Fitting a minibinder to the surface of DinB

How do you cover a surface that is greasy in some places and polar in others? The site on the damage-inducible protein DinB, from Bacillales, mixes aromatic and aliphatic side chains with histidines and charged groups. Burying hydrocarbon is generally favorable, but a polar group stripped of its water needs a new partner.

The target sequence: MKHEALRLYEYHVWANEKVFKRLQEVPEGVSEQEVPSVFPTITQTLAHILKTDYVWLLAMKGDSYEEVGPKVGVLLQELKGKNVHELRKLFAESAQQFRDFFGQISMEDTAPYTHPALGTVHARYADIVQHVANHGTYHRGNISAMLRQMGHAGASSDYIFYLFETSAVEQ

The starting binder, a helical design of 67 residues: MSKLEKIFEKLKKMLSKKIRKEFEEYLKEKGIKTVDDKIKAMNDFIEDNVPDDPKAASLLFLLAFYI

Predicted complex (target, then binder):
């Protein structure tokens, strides 16, 4: 039986792809249009999801915040000037890195996570994967709101649609 | 001082003196007042201006807790 965290991570990948596919359906330039939100453009919001996923991948692999920083800095330099289509490719690469890592661990095993202002928590890898998916959902919600402000429907990325698309459907 | 304000001040002190001064001027120029907005602004400032500074870049992990 597949661990529920693995399914949740695959939902996260699927949901990101639904956003990219929706962005192919809207007029050119929508992803770069500025609107009031947490980030001013859809492209910047997607870049934030990608960067934050990478932060947590490195943290799960055992990097301290001091070790994560330079690696994230390299990613941020790579992200400069990238458009939505280029970001989609980087999201696919990120998903492969997560899947490779998942092949090396048990989701029920714990690791320590230290924040100098908050202390250290021991959490399961499954708990961090839940955060990755939840954080992604938060910002995908922001993207849907941004699209709506621009006069476009958001992506159909709710978890229930994931189940209908990926499960055996009885006719 | 709220708990979040104490966290923000601790994170700000992790910046080098030079970058901290630049960030404080950035906050003034943008008129940013609330601690929530200041935390978001720190992330944006680092990503946009100093992503290659190791100390500043290390804060991006810590700021991810809030964004």
């Amino acid at each position: 039986m597949k661990h529920e965290a693995l399914r949740l991570y695959e939902y996260h990948v699927w949901a990101n792809e639904k956003v990219f596919k929706r962005l192919q359906e809207v007029p050119e330039g929508v992803s770069e249009q500025e609107v009031p939100s947490v980030f001013p453009t859809i492209t910047q919001t997607l870049a934030h999801i990608l960067k934050t996923d990478y932060v947590w991948l490195l943290a799960m692999k055992g990097d301290s915040y001091e070790e994560v920083g330079p690696k994230v800095g390299v990613l941020l330099q790579e992200l400069k000037g990238k458009n939505v289509h280029e970001l989609r490719k980087l999201f696919a690469e990120s998903a492969q890195q997560f899947r490779d890592f998942f092949g090396q661990i048990s989701m029920e095993d714990t690791a320590p996570y230290t924040h100098p202002a908050l202390g250290t928590v021991h959490a399961r890898y499954a708990d961090i994967v839940q955060h990755v998916a939840n954080h992604g959902t938060y910002h995908r919600g922001n993207i849907s709101a941004m699209l709506r402000q621009m006069g476009h429907a958001g992506a159909s990325s709710d978890y229930i649609f994931y189940l209908f698309e990926t499960s055996a459907v009885e006719q | 001082m709220s708990k979040l304000e104490k966290i923000f001040e601790k994170l700000k002190k992790m910046l080098s003196k030079k970058i901290r001064k630049e960030f404080e001027e950035y906050l003034k120029e943008k008129g940013i007042k609330t601690v929530d907005d200041k935390i978001k602004a720190m992330n944006d400032f680092i990503e946009d201006n100093v992503p290659d500074d190791p100390k500043a870049a290390s804060l991006l992990f810590l700021l991810a807790f809030y964004i």

All structures and binding effects here come from computer modelling, not from measurement. Each variant is compared with the parent sequence, meaning the best design up to that point.

1. Q: Binder Ser58, in helix 4, rests against target Tyr65. True or false: the Ser58Thr variant is predicted to bind less tightly than the parent sequence. A: True, far less tightly. The model finds no reliable placement for the binder, so there are no new contacts to inspect. Threonine keeps the hydroxyl but adds a methyl group near the backbone, which may crowd a close approach to the target.

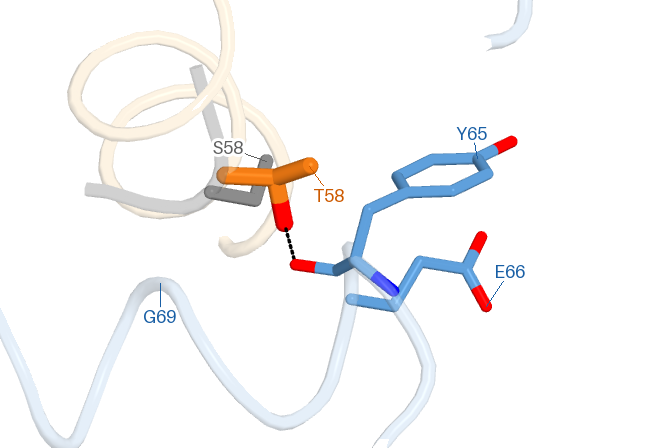
Ser58Thr near target Tyr65, Glu66 and Gly69, with the old side chain in gray, the new one in orange and target residues in blue. These views use one predicted model apiece and draw its polar contacts as dashes; some don't hold up in repeat predictions, and the text doesn't count them.

2. Q: Binder Ala64, also in helix 4, only grazes target Thr52 and Val55. What happens to binding if we introduce Ala64Phe? A: Predicted binding drops sharply, and the complex becomes uncertain. A light contact can look like spare room, but this gap is probably too small for a phenyl ring.

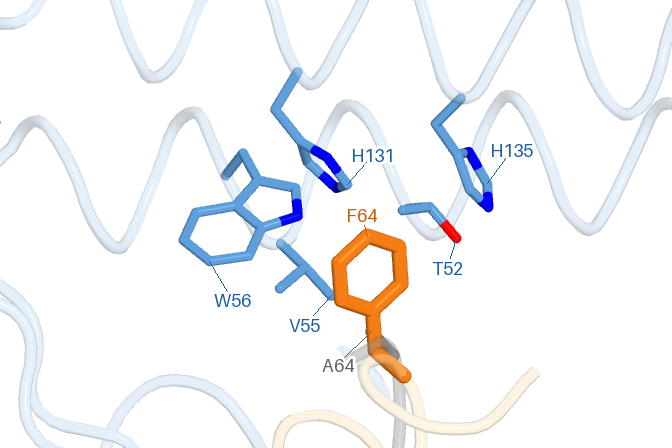
Ala64Phe with target Thr52, Val55, Trp56, His131 and His135.

3. Q: Binder Phe61 reaches from helix 4 to target Val55, Trp56, Ala59, Tyr65 and Val68. How would you characterize the outcome of Phe61Ile? A: Severely impaired binding, by prediction. Isoleucine still meets Val55, Tyr65 and Val68 but loses Trp56 and Ala59. Hydrophobicity alone seems insufficient here, perhaps because a short, branched side chain cannot span the patch as a ring does.

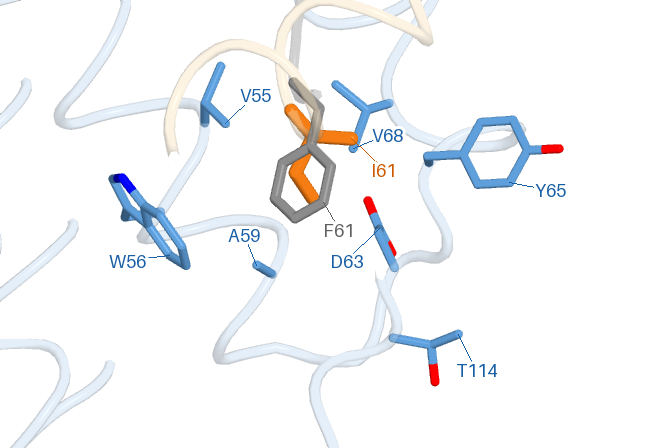
Phe61Ile among target Val55, Trp56, Ala59, Tyr65 and Val68.

4. Q: Binder Glu47, in helix 3, forms a salt bridge with target Lys51 and touches target Leu76. With Glu47Lys, would the binder hold on more firmly? A: No, much less firmly in the model, which settles on no convincing arrangement. Reversing the charge removes the salt bridge and would put two positive groups near each other, a likely source of repulsion.

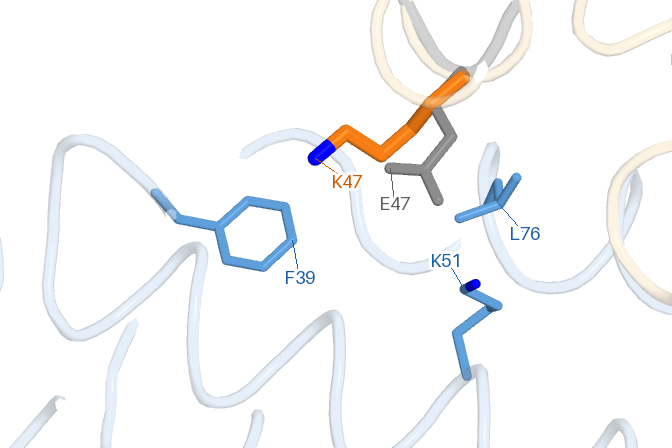
Glu47Lys with target Phe39, Lys51 and Leu76.

5. Q: Binder Tyr66, at the end of helix 4, hydrogen-bonds to target His115. Is Tyr66Ser expected to enhance or reduce affinity? A: It is expected to reduce it greatly, and no dependable bound structure emerges. Serine also carries a hydroxyl, but presumably holds it too close to the backbone to reach the histidine.

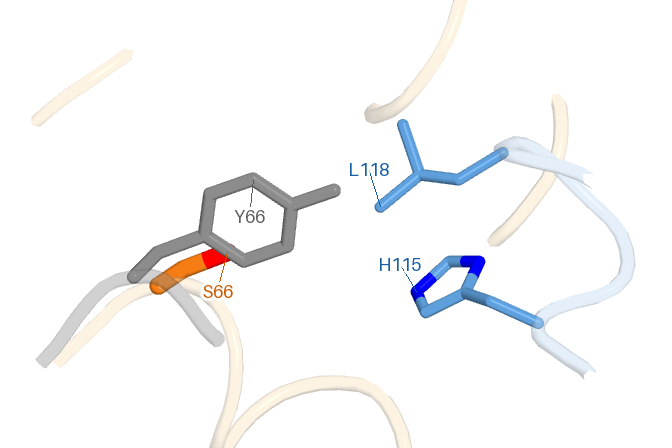
Tyr66Ser beside target His115 and Leu118.

6. Q: Binder Leu62, in helix 4, nestles against target Tyr65, His115 and Pro116. Any binding benefit from Leu62Asp? A: None, it is a major predicted liability. The binder's position becomes unclear. Aspartate would place a charge among rings that were covered by hydrocarbon, probably paying to shed its water while offering less surface for packing.

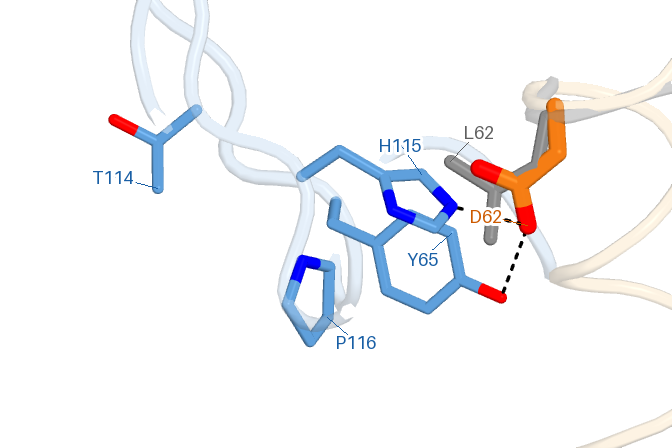
Leu62Asp with target Tyr65, His115 and Pro116.

7. Q: Tyr66Leu puts an aliphatic side chain in place of the binder tyrosine that bonds to target His115. True or false: this variant has weaker predicted binding than the parent sequence. A: True, by a wide margin, and the modelled complex is too uncertain to read. Leucine retains some hydrophobic bulk but has neither ring nor hydroxyl, which suggests that bulk alone cannot do this job.

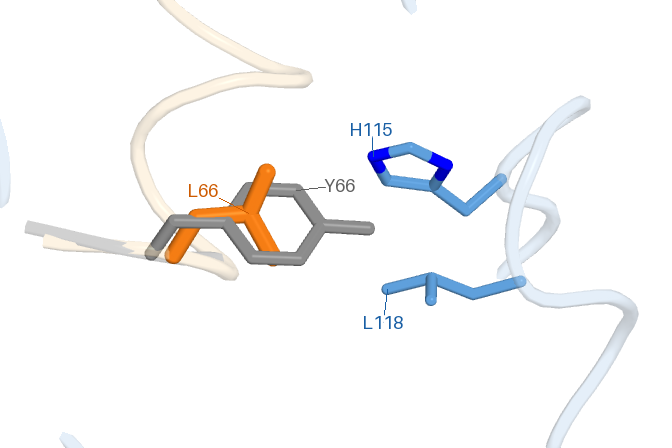
Tyr66Leu beside target His115 and Leu118.

8. Q: Binder Leu60, in helix 4, leans on target Val72. If Leu60Met goes in, what happens to binding? A: Computed binding falls steeply, with no trustworthy placement of the binder. Methionine is similarly hydrophobic, though unbranched and more flexible. The contacts do not explain so large an effect from so mild a mutation.

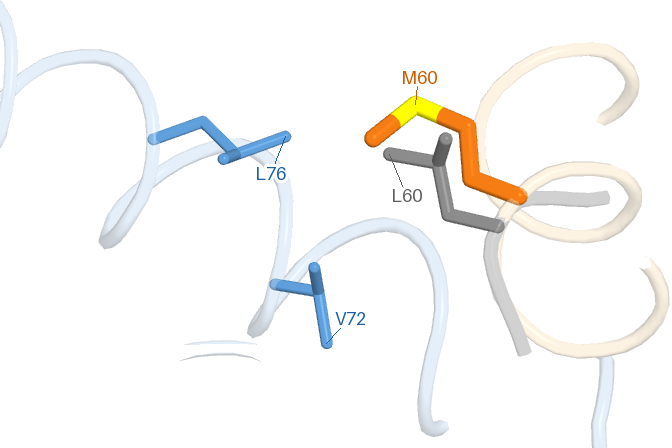
Leu60Met near target Val72 and Leu76.

9. Q: Phe61Tyr adds a hydroxyl to the binder ring that contacts target Val55, Trp56, Ala59, Tyr65 and Val68. How would you describe the outcome? A: Improved predicted binding, and this variant becomes the parent sequence. Tyr61 keeps all those neighbors except Trp56, while binder Ile7, in helix 1, picks up target Leu118. The hydroxyl has no evident hydrogen-bond partner on the target, so the gain may come from a small shift in how the binder sits. Since isoleucine also gives up Trp56, that loss alone is unlikely to explain its poor showing.

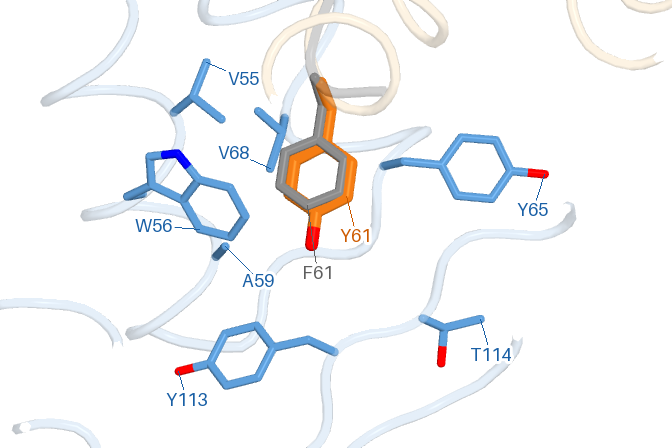
Phe61Tyr among target Val55, Trp56, Ala59, Tyr65 and Val68.

10. Q: Binder Asn43, in helix 3, just brushes target Lys51. Would Asn43Ala give the binder a firmer grip? A: No, the predicted grip is weaker. Alanine makes no consistent contact with the target, and binder Ile7 loses its contact with target Leu118. A polar amide near the lysine may contribute more than its light touch suggests.

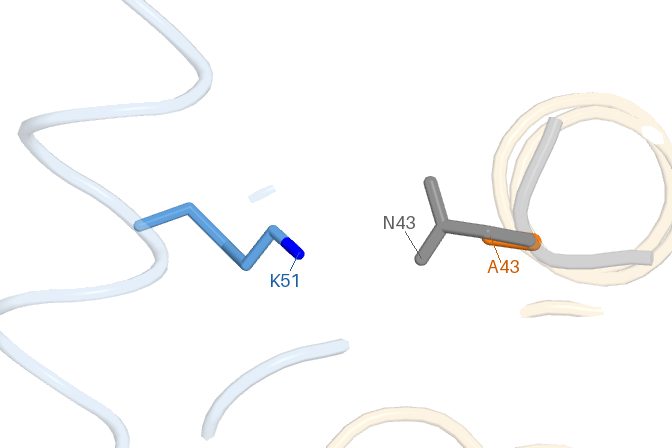
Asn43Ala next to target Lys51.

11. Q: Binder Tyr61 now lies against target Val55, Ala59, Tyr65 and Val68. Should we expect Tyr61Glu to raise or lower affinity? A: The expected affinity is much lower, and the model cannot dock the binder with confidence. Glutamate removes the ring and brings a carboxylate to a largely nonpolar patch, where burying a charge is probably costly.

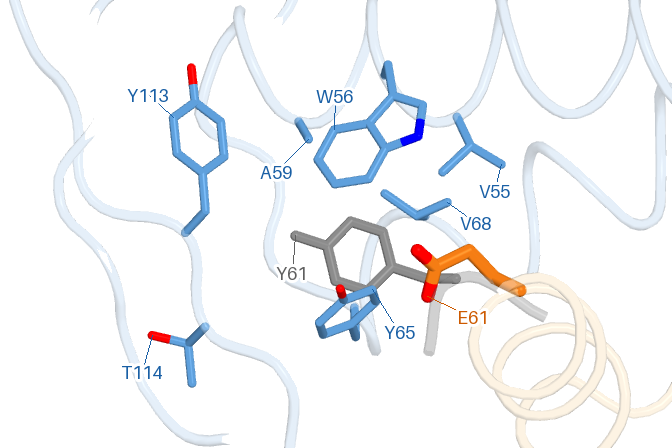
Tyr61Glu among target Val55, Trp56, Ala59, Tyr65 and Val68.

12. Q: With Tyr61 in the parent sequence, binder Tyr66 still hydrogen-bonds to target His115. Any benefit from Tyr66Ser in this background? A: None, the predicted penalty is again large, and the binding geometry is unresolved. The mutation at binder position 61 apparently cannot make up for serine's short reach.

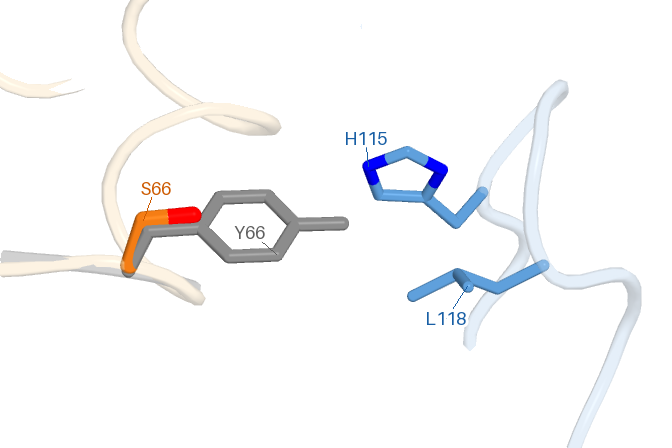
Tyr66Ser in the Tyr61 binder, with target His115 and Leu118.

13. Q: Ser58Leu replaces the small binder residue touching target Tyr65 with a larger, nonpolar one. True or false: modelled binding is looser than for the parent sequence. A: True, much looser, with no credible bound arrangement. Threonine keeps a hydroxyl and leucine is comfortable in helices, yet both fare badly, so their extra size is the simplest shared explanation.

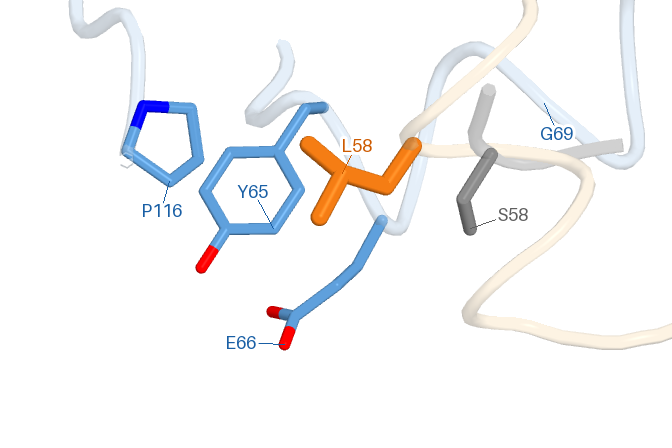
Ser58Leu near target Tyr65, Glu66, Gly69 and Pro116.

14. Q: Suppose we introduce Tyr66Asn, exchanging the binder's hydrogen-bond partner for target His115 for a side chain with an amide. What happens to binding? A: It decreases greatly in the prediction. Asn66 finds no lasting contact with the target, and although binder Tyr61 gains target Trp56, that does not compensate. Asparagine can form hydrogen bonds but, like serine and leucine, lacks the long aromatic side chain this position seems to need.

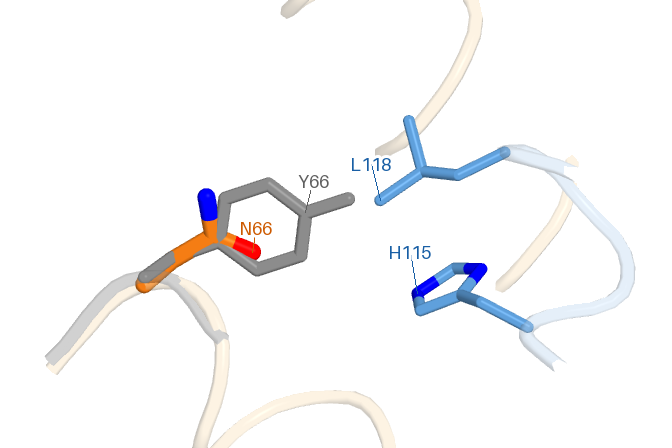
Tyr66Asn beside target His115 and Leu118.

15. Q: Binder Leu62 contacts target Tyr65, His115 and Pro116. How would you characterize Leu62Phe? A: Predicted binding improves, and Phe62 joins Tyr61 in the parent sequence. Phenylalanine touches the same target residues, and its flat face plausibly fits their rings better. Binder Ser58 also gains a hydrogen bond to the backbone of target Tyr65. The improvement comes despite binder Ile7, Ala57 and Leu60 losing contact with target Leu118, Pro70 and Val72, respectively, a hint that the quality of contacts can outweigh their number.

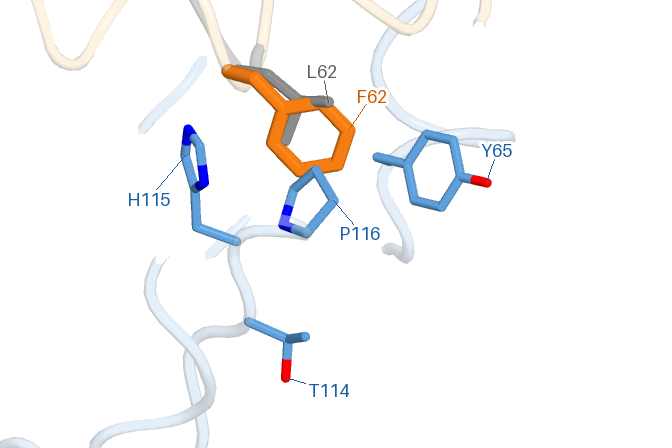
Leu62Phe with target Tyr65, His115 and Pro116.

16. Q: Binder Ala57, in helix 4, sits against target Gly69. Would a binder carrying Ala57Leu hold the target more firmly? A: No, less firmly, according to the model. Leucine keeps Gly69 and adds target Gly73. Elsewhere, binder Val50 gains target Gly73 and Gln77, and binder Ala64 gains target Trp56. These added contacts do not explain the decline, though a bulky residue facing glycines might nudge the helix from its preferred seat.

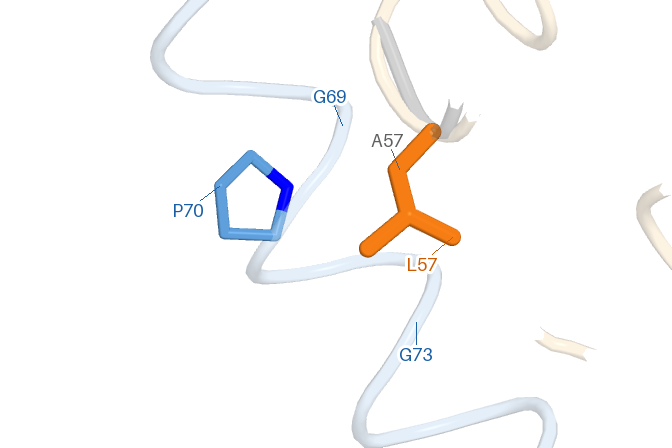
Ala57Leu near target Gly69, Pro70 and Gly73.

The best design overall carries Phe61Tyr and Leu62Phe. It is predicted to bind far better than the starting binder, and its interface is modelled with confidence.

Its sequence: MSKLEKIFEKLKKMLSKKIRKEFEEYLKEKGIKTVDDKIKAMNDFIEDNVPDDPKAASLLYFLAFYI

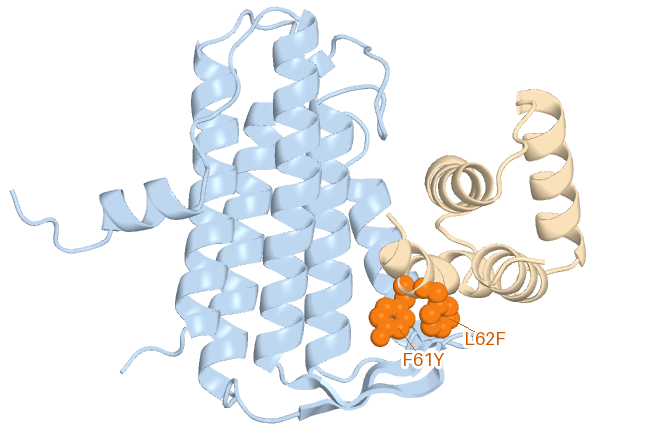
The whole final complex, with the target in pale blue, the binder in pale orange and the Phe61Tyr and Leu62Phe side chains as orange spheres.

So what does DinB want from a binder? The predictions favor an aromatic face on helix 4. Binder position 61 does best with tyrosine against target Val55, Ala59, Tyr65 and Val68, and position 62 with phenylalanine against target Tyr65, His115 and Pro116. At binder position 66 they favor tyrosine, which in the final design both touches and hydrogen-bonds to target His115.

Around that face, the predictions favor small residues at binder Ala57, Ser58 and Ala64, and leucine over methionine at position 60. Target Lys51 is best served by a salt bridge from binder Glu47 and by binder Asn43, which hydrogen-bonds to it in the final model.

Other contacts are present but untested by mutation. Binder Ile7, Lys10 and Met14 cover the region around target Pro116 and Ala117, and binder Lys40 bonds to the backbone of target Val38. Binder Phe65 meets target Trp56, His115 and Leu118, while the backbone of binder Ile67 bonds to target His48, His135 and His139.

On the binder, the predictions argue against a negative charge at 61 or 62, a positive charge at 47, giving up the ring at 61 or 66, and extra bulk at 57, 58 or 64.